# Side-chain swaps in an antibody Fv against a DUF6894 protein

The target, a DUF6894 domain-containing protein from Rhizobiaceae: MPRFFFHILTRTNIIRDEEGTDLTDLGAARSEAIKDARGMMSMAIREGRDLSHRHIEICDAVGTLLLKVAFSEAYEPGD

The starting antibody Fv: VH: EVQLVESGGGLVQPGGSLRLSCAASGFIFIYKSIHWVRQSPGKGLEWVARIKQLRQTTRYADSVKGRFTISADTSKNTAYLQMNSLRAEDTAIYYCSRVGDVPGIYFAYWGQGTLVTVSS VL: DIQMTQSPILLSASVGDRVTITCRASQDISNELAWYQQRTNGSPRLLIYSASSLQSGVPSRFSGSRSGTDFTLTISSLQPEDEADYYCQQAYSDPVTFGAGTKVEIK

Backbone model:
């Protein structure tokens, strides 16, 4: 099972995922990143912080960027 | 200084339940996974579960899946392992652990452990 | 799951001896292997990560090496405080798995 690494890009920093997660494929990895972004934004909103500018970079074990997921992708546009 | 302190171990009958706690300090709790690793004479060291703090996503060893639940309270910097439907083979010292600051699952920090004994 | 086979199960040696412990992985794990020390009544302590990298605070008499799927922990000059159990652990694939351990005794 391939291992994916979920690095969080902030305006000034990268919060690195040093452990990774074994997932079946990149689609599963994207779903995981969406859940991570949702969780972080939910906690931040309660504290009055907007994290929607952040991204998650999904990398493989050798550091190859496979997919970049914006936190703004974790919620549907407002009606 | 990173510290992890387990508590909640004890004697319990088969089929019973027990909740372990892991109090963490000395690091930003939400940025690190908390792992549970157990040690028994029969099976030695065995990884049990981990939680990623940010959205509390979880993974479990097959031997405990469906019976154990890992969780965390980020306001208390504490992780928990709820153990249900306990069996004799769950008897072990349970450690909580955190990986180091380098890439890979290398357990650089360990608590003192808490003993769980499952017997009639 | 990846099986980790340690040898020997028990090793008895004198202070000052060179001690070698081996660990074999059931498949390729690259260099993704850790070594742990556990003294009597103690918690595991990380010694080596990435097969050969020394953890901060660990004495330089400890070293690790890899040849294919065979991994070796070496204590260049055994000290009394090195009496302990030693475990390898693969970090390559979930679930991470440990060797059964090697007990090192001082004669």
């Amino acid at each position: 099972m391939p291992r994916f690494f979920f690095h969080i890009l902030t305006r000034t920093n990268i919060i690195r995922d040093e452990e990774g997660t074994d997932l079946t494929d990149l689609g599963a990895a994207r779903s995981e990143a969406i859940k991570d972004a949702r969780g972080m934004m939910s906690m931040a909103i309660r504290e009055g912080r907007d994290l929607s500018h952040r991204h998650i970079e999904i990398c493989d074990a050798v550091g190859t960027l496979l997919l970049k997921v914006a936190f703004s992708e974790a919620y549907e546009p407002g009606d | 200084e990173v510290q992890l302190v387990e508590s909640g171990g004890g004697l319990v009958q088969p089929g019973g339940s027990l909740r372990l706690s892991c109090a963490a300090s000395g690091f930003i709790f939400i940025y690190k996974s908390i792992h549970w690793v157990r040690q028994s004479p029969g099976k030695g060291l065995e990884w049990v579960a981990r939680i990623k703090q940010l959205r509390q996503t979880t993974r479990y060893a097959d031997s405990v899946k469906g019976r154990f639940t890992i969780s965390a309270d980020t306001s208390k910097n504490t992780a928990y392992l709820q153990m249900n439907s306990l069996r004799a083979e769950d008897t072990a010292i349970y450690y909580c652990s955190r990986v180091g600051d380098v890439p890979g699952i290398y357990f650089a920090y360990w608590g003192q452990g808490t003993l769980v004994t499952v017997s009639s | 799951d990846i099986q980790m086979t340690q040898s020997p199960i028990l090793l008895s040696a004198s202070v000052g001896d060179r001690v070698t412990i081996t660990c074999r992985a059931s498949q390729d794990i690259s260099n993704e292997l850790a070594w742990y020390q556990q003294r009597t009544n103690g918690s595991p302590r990380l010694l080596i990560y990435s097969a050969s990298s020394l953890q901060s605070g660990v004495p330089s008499r400890f070293s690790g090496s890899r040849s294919g799927t065979d991994f070796t922990l070496t204590i260049s000059s055994l000290q009394p405080e090195d009496e302990a159990d030693y475990y390898c652990q693969q970090a390559y694939s979930d679930p991470v798995t440990f060797g059964a351990g090697t007990k090192v005794e001082i004669k």

The site spanned a loop containing Glu18, Glu19 and Asp22, nearby Arg3, and a helix bearing Glu32, Asp36 and Met40. Binder residues carry H: (heavy) or L: (light) and are numbered sequentially along each chain; target residues have no prefix. All structures were modelled, so every binding effect is a prediction rather than a measurement. Each mutant was compared with the parent sequence, the best design up to that point.

## H:Val99Arg and L:Tyr92Gln

H:Val99 packed against Glu19, while L:Tyr92 grazed Arg3. The mutant was predicted to bind less tightly than the parent sequence, and no reliable pose emerged. Despite its complementary charge, arginine may have been too long to fit beside Glu19, though either swap could have been responsible.

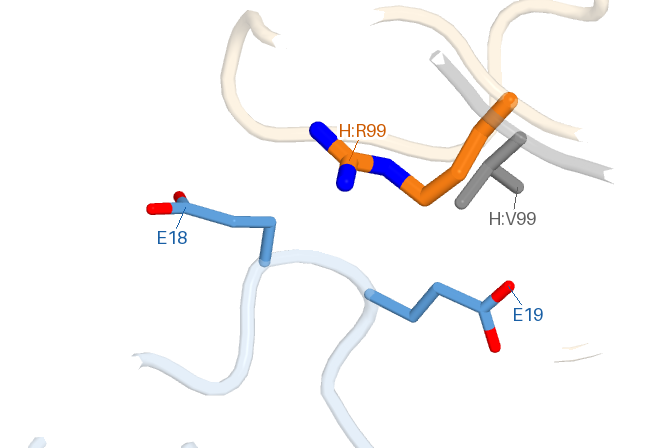
H:Val99Arg near Glu18 and Glu19, with the old side chain gray, the new one orange and target residues blue. Throughout, dashed lines are the polar contacts of just the one model drawn; the text counts only contacts that most of the models share.

## H:Asp101Glu and L:Ala91Val

H:Asp101 brushed Glu18, and the backbone of L:Ala91 hydrogen-bonded to Arg3. The swaps left the modelled hold about as it was, and neither was kept. Glutamate remained peripheral, and valine only skimmed Arg3, suggesting that the lost bond was dispensable here.

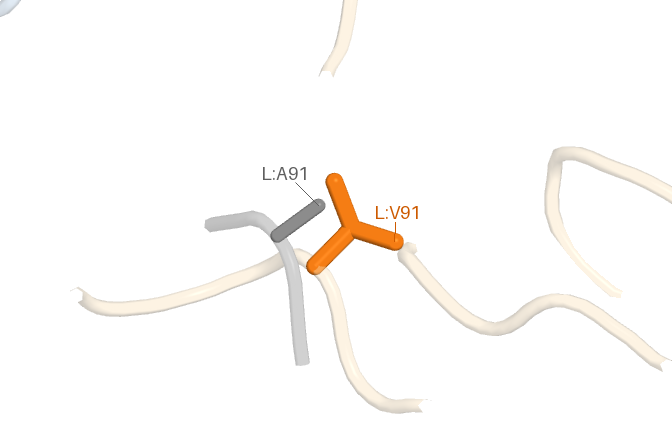
L:Ala91Val, with no target residue close enough to draw.

## H:Pro103Leu and H:Gly104Trp

H:Pro103 lay lightly against Glu18, with which H:Gly104 shared a backbone-to-backbone hydrogen bond. The predicted binding outlook was negative, with no dependable pose. Tryptophan plausibly obstructed the close approach that glycine allowed, although losing proline could also have reshaped CDR-H3.

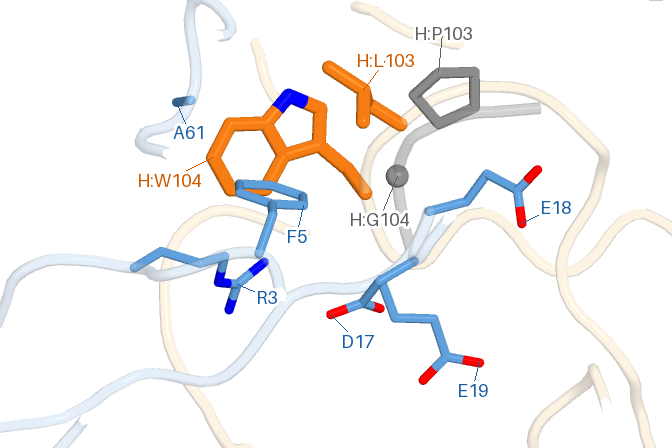
H:Gly104Trp and H:Pro103Leu among Arg3, Phe5, Asp17, Glu18, Glu19 and Ala61.

## H:Leu54Thr and H:Asp101Ile

H:Leu54 rested on Met40, and H:Asp101 sat at the edge of Glu18. This mutant was predicted to bind about as tightly as the parent sequence, which was retained. Threonine made only glancing contact with Ile8, Ile15 and Met40, but H:Gln56 now packed against Met43, perhaps compensating. Isoleucine stayed as peripheral as aspartate.

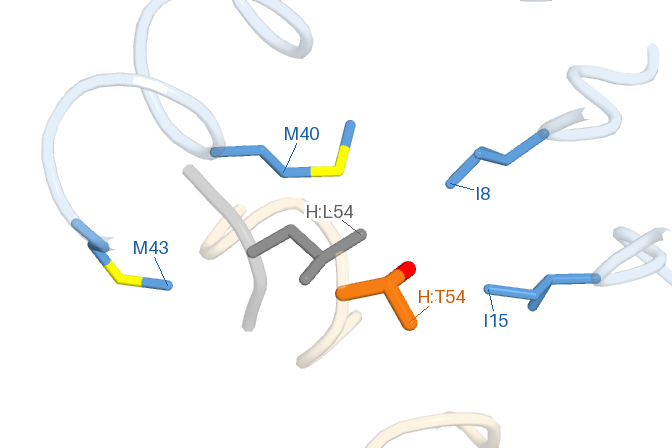
H:Leu54Thr beside Ile8, Ile15, Met40 and Met43.

## H:Ala108Gly

H:Ala108, at the base of CDR-H3, had no persistent target contact. The swap tightened the modelled hold and entered the parent sequence. Glycine made no steady contact either, but H:Tyr31 gained packing against Met40 and H:Arg55 a hydrogen bond to Thr21. The effect was presumably indirect, perhaps through greater backbone freedom.

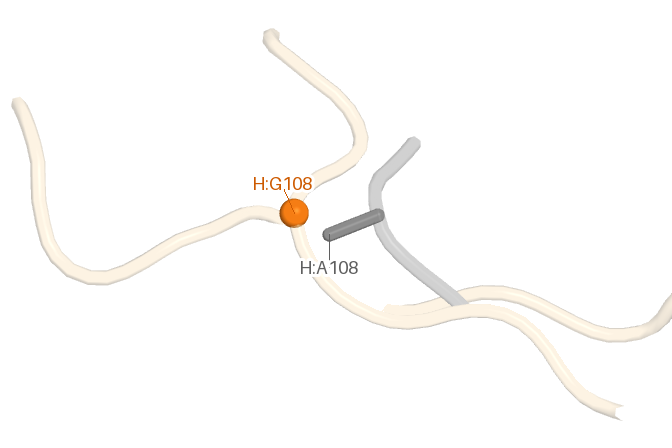
H:Ala108Gly, with no target residue within drawing range.

## H:Arg55Glu and L:Tyr92Glu

H:Arg55 formed salt bridges with Glu32 and Asp36 and hydrogen-bonded to Thr21; L:Tyr92 grazed Arg3. The predicted outlook was unfavorable, and the complex could not be placed with confidence. Charge reversal beside the acidic helix was the likeliest cause, though it was not tested alone.

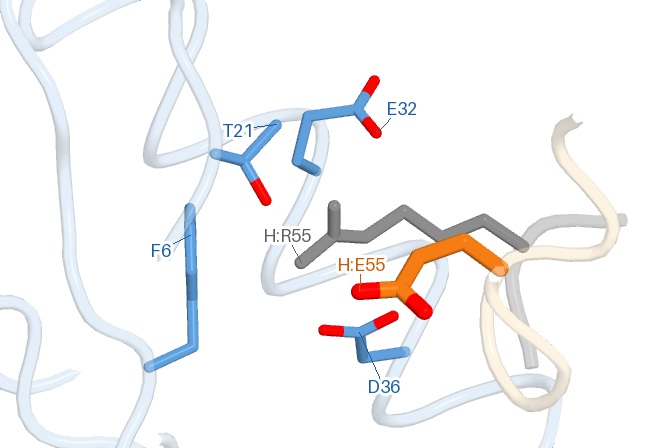
H:Arg55Glu laid onto the earlier design's pose, near Phe6, Thr21, Glu32 and Asp36.

## H:Tyr31Asn

H:Tyr31 lay against Ile8, Ile15 and Met40 and hydrogen-bonded to Arg54. The mutant was expected to bind less tightly than the parent sequence. Asparagine merely brushed Ile15, H:Ile30 left Met43, and H:Lys52 lost its salt bridge to Glu19. A short amide apparently could not replace a ring that covered nonpolar surface while reaching a polar partner.

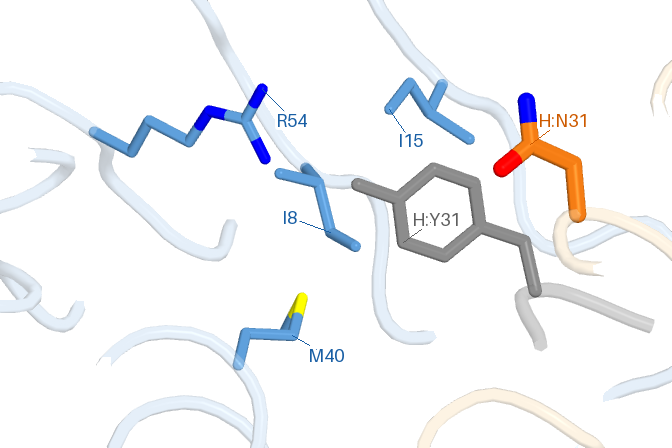
H:Tyr31Asn with Ile8, Ile15, Met40 and Arg54.

## H:Tyr31Ala and H:Arg55Phe

These swaps removed both the ring over Ile8, Ile15 and Met40 and the charge paired with Glu32 and Asp36. They loosened the modelled hold. Alanine made no lasting contact, while phenylalanine packed against Ile8, Asp36 and Met40, and H:Lys52 traded Glu19 for Asp17. The new packing seemingly did not repay the combined losses.

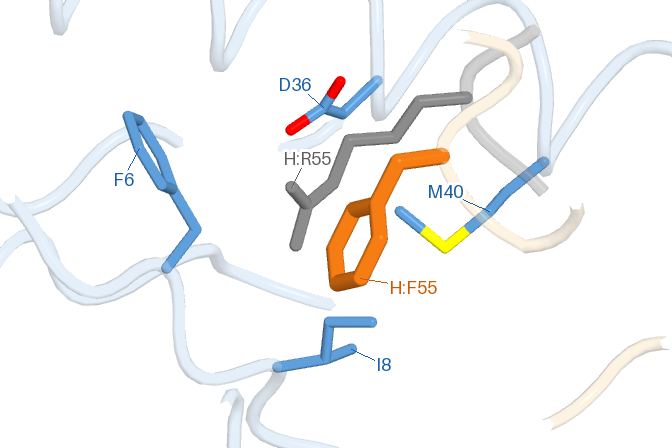
H:Arg55Phe near Phe6, Ile8, Asp36 and Met40, with the old binder laid onto the new pose.

## H:Val102Arg and L:Tyr92Glu

H:Val102 skimmed Glu18, as L:Tyr92 did Arg3. The computed binding outlook was negative. Both replacements faced opposite charges, yet neither formed a salt bridge, and H:Lys52 stopped packing against Thr21. These small contact changes did not clearly explain the result.

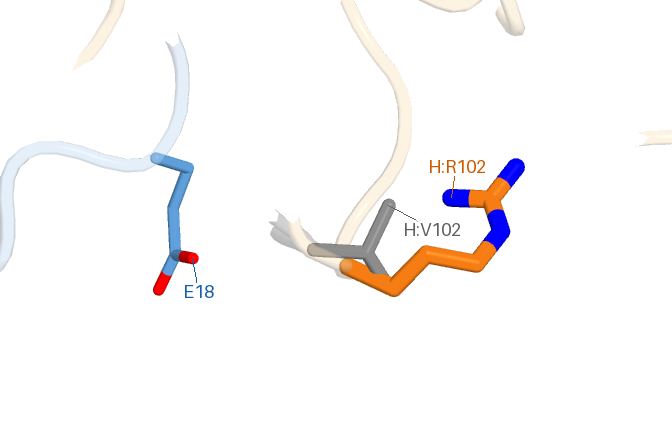
H:Val102Arg beside Glu18.

## H:Lys32Tyr and H:Gly104Val

H:Lys32 lightly touched Arg16, and H:Gly104 made its backbone bond with Glu18. The mutant was predicted to bind far less tightly and had no credible pose. Both glycine replacements had now accompanied a lost pose, suggesting little room for a side chain, although neither was made alone.

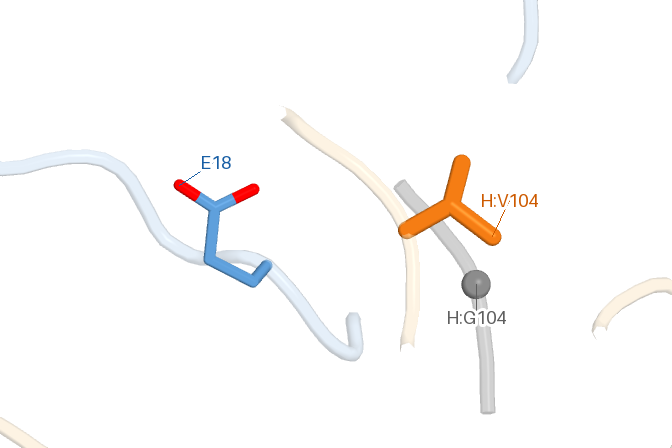
H:Gly104Val beside Glu18.

## L:Asp94Asn

L:Asp94 formed a salt bridge with Arg3 but lay close to the like charge of Asp22. The swap left the modelled hold tighter and was carried forward. Asparagine gave up the bridge and hydrogen-bonded to Asp22. Replacing repulsion with a hydrogen bond, at almost constant size, probably outweighed the lost ion pair.

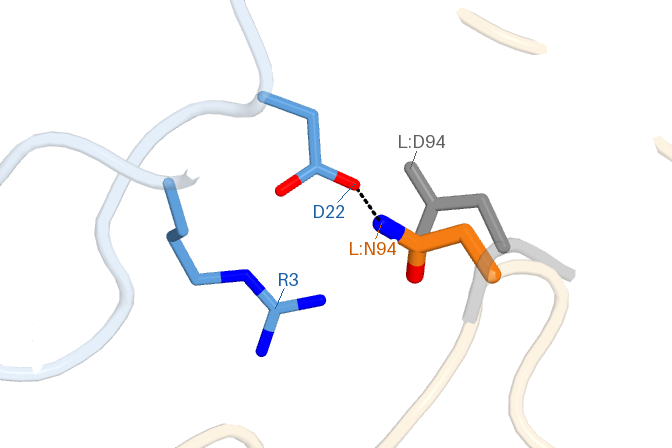
L:Asp94Asn with Arg3 and Asp22.

## H:Gly100Arg and H:Pro103Leu

H:Gly100 grazed Glu18, and H:Pro103 now packed against it. The predicted outlook was strongly negative. Leucine reached Phe5 and arginine stayed marginal, but the pose shifted. New salt bridges from H:Lys32 to Glu18 and H:Arg50 to Glu19 came as H:Ile30 lost Met43 and H:Tyr31 lost Met40 and Arg54. A reshaped CDR-H3 may have pulled CDR-H1 out of place.

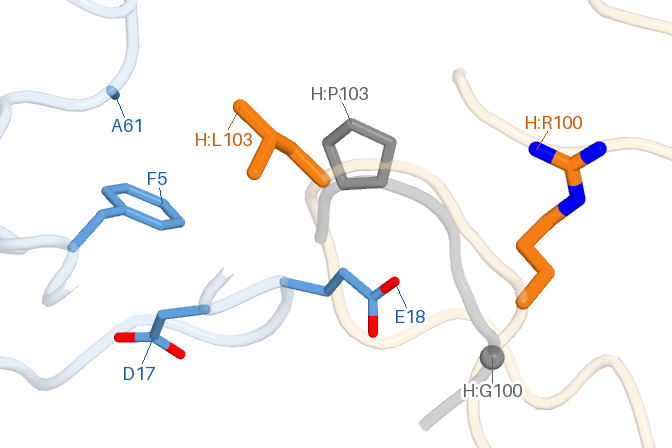
H:Pro103Leu and H:Gly100Arg among Phe5, Asp17, Glu18 and Ala61.

## H:Ser33Ala and H:Pro103His

H:Ser33 hydrogen-bonded to Glu19, and H:Pro103 rested on Glu18. The mutant was predicted to bind more tightly and became the parent sequence. Alanine only brushed Glu19, and H:Lys52 exchanged its Glu19 salt bridge for a hydrogen bond to Thr21. Histidine packed against Phe5 and hydrogen-bonded to the Ala61 backbone. Its polar ring may have supplied what leucine lacked, but the swaps were not separated.

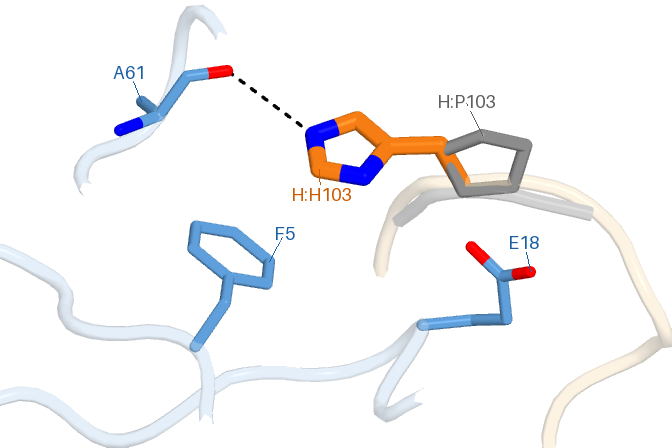
H:Pro103His with Phe5, Glu18 and Ala61.

## H:Leu54Glu

H:Leu54 packed against Gly39 and Met40. The swap left the modelled hold much looser. Glutamate kept only Met40, while H:Tyr31 lost that residue and H:Arg55 lost Phe6 and Thr21. Since neutral threonine had been tolerated in a double mutant, the likely problem was a negative charge on nonpolar surface near Asp36.

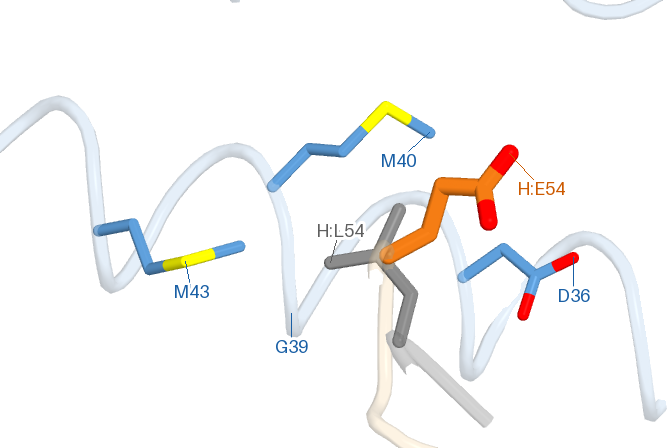
H:Leu54Glu beside Asp36, Gly39, Met40 and Met43.

## H:His35Phe

H:His35 both packed against Glu19 and hydrogen-bonded to it. The computed outlook was sharply negative, and no trustworthy pose was found. Phenylalanine retained a ring but offered the carboxylate no donor, and its extra bulk may have added strain.

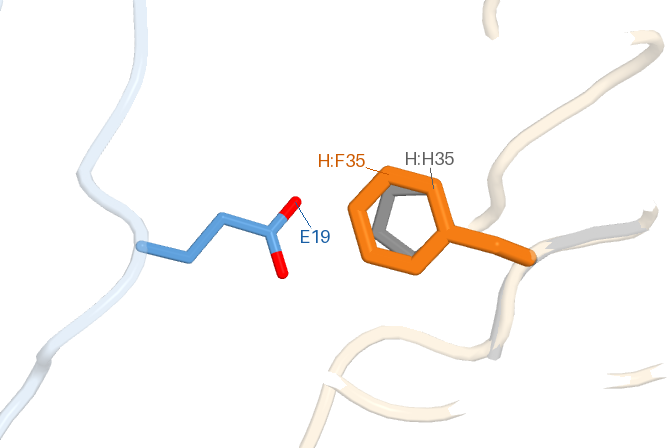
H:His35Phe laid onto the earlier design's pose, beside Glu19.

## H:His35Met

The same histidine, bonded to Glu19, was exchanged for a flexible side chain. This mutant was predicted to bind far less tightly than the parent sequence. Methionine preserved the packing and H:Arg50 gained a salt bridge to Glu19, but H:Leu54 and H:Arg55 lost some helix contact. Together, the phenylalanine and methionine results pointed to the hydrogen bond as the feature that mattered.

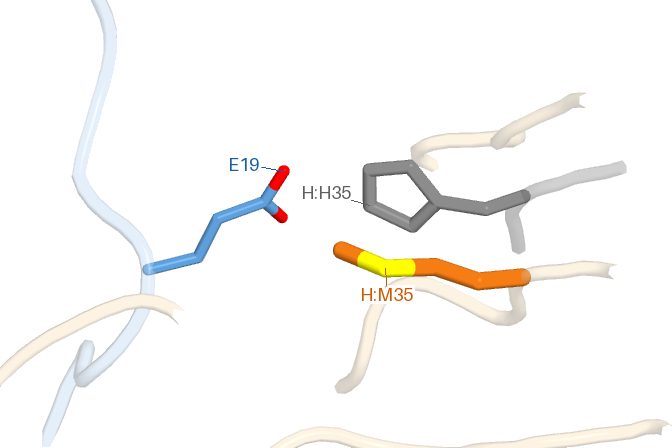
H:His35Met beside Glu19.

## L:Glu32Asn and L:Tyr92Trp

L:Glu32 grazed Arg3, to which the backbone of L:Tyr92 was now hydrogen-bonded. The swaps tightened the modelled hold and were kept. Tryptophan preserved that bond, while asparagine had no regular contact. H:Leu54 gained Asp36, but H:Tyr31 lost Met40, and H:Arg55 left Phe6 and Thr21 and approached the like-charged Lys35. The contacts offered no clear explanation for the gain.

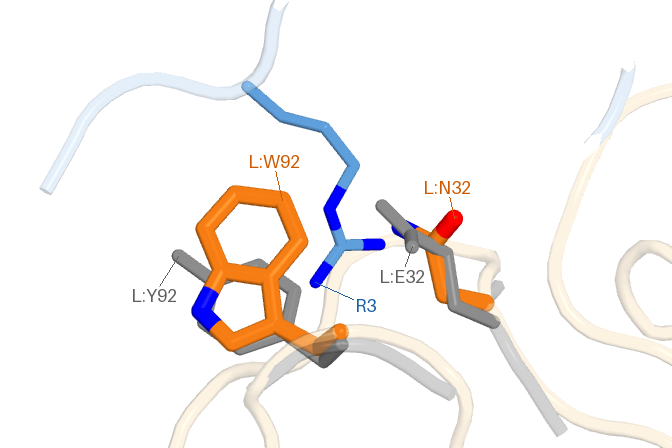
L:Tyr92Trp and L:Glu32Asn near Arg3.

## What the target wants from a binder

The best design combined H:Ser33Ala, H:Pro103His, H:Ala108Gly, L:Glu32Asn, L:Asp94Asn and L:Tyr92Trp. It had a confidently modelled interface and was predicted to bind far better than the start.

Its sequence: VH: EVQLVESGGGLVQPGGSLRLSCAASGFIFIYKAIHWVRQSPGKGLEWVARIKQLRQTTRYADSVKGRFTISADTSKNTAYLQMNSLRAEDTAIYYCSRVGDVHGIYFGYWGQGTLVTVSS VL: DIQMTQSPILLSASVGDRVTITCRASQDISNNLAWYQQRTNGSPRLLIYSASSLQSGVPSRFSGSRSGTDFTLTISSLQPEDEADYYCQQAWSNPVTFGAGTKVEIK

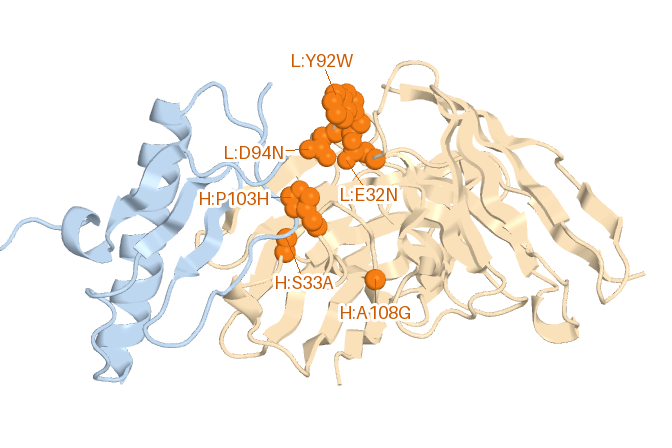
The final complex, with the target pale blue, the binder pale orange and side chains differing from the start as orange spheres.

At the target's acidic loop, the predictions favored a hydrogen-bonding H:His35 for Glu19, flanked by nonpolar H:Val99 and H:Ile105, with H:Gly104 against the Glu18 backbone and neutral L:Asn94 facing Asp22. Around the helix, they favored aromatic H:Tyr31 over Ile8 and Ile15, an uncharged residue such as H:Leu54 on Met40, and positive H:Arg55 for Glu32 and Asp36. H:His103 against Phe5 and L:Trp92 beside Arg3 were supported only as parts of paired swaps, while H:Gly108 appeared to help from a distance.

The predictions argued against acids at H:54, H:55 or L:94, nonpolar replacements at H:35, small residues at H:31 and added bulk at H:104. Every mutant that introduced arginine into CDR-H3 also fared worse, suggesting that charge complementarity helps only where the side chain fits and reaches its partner.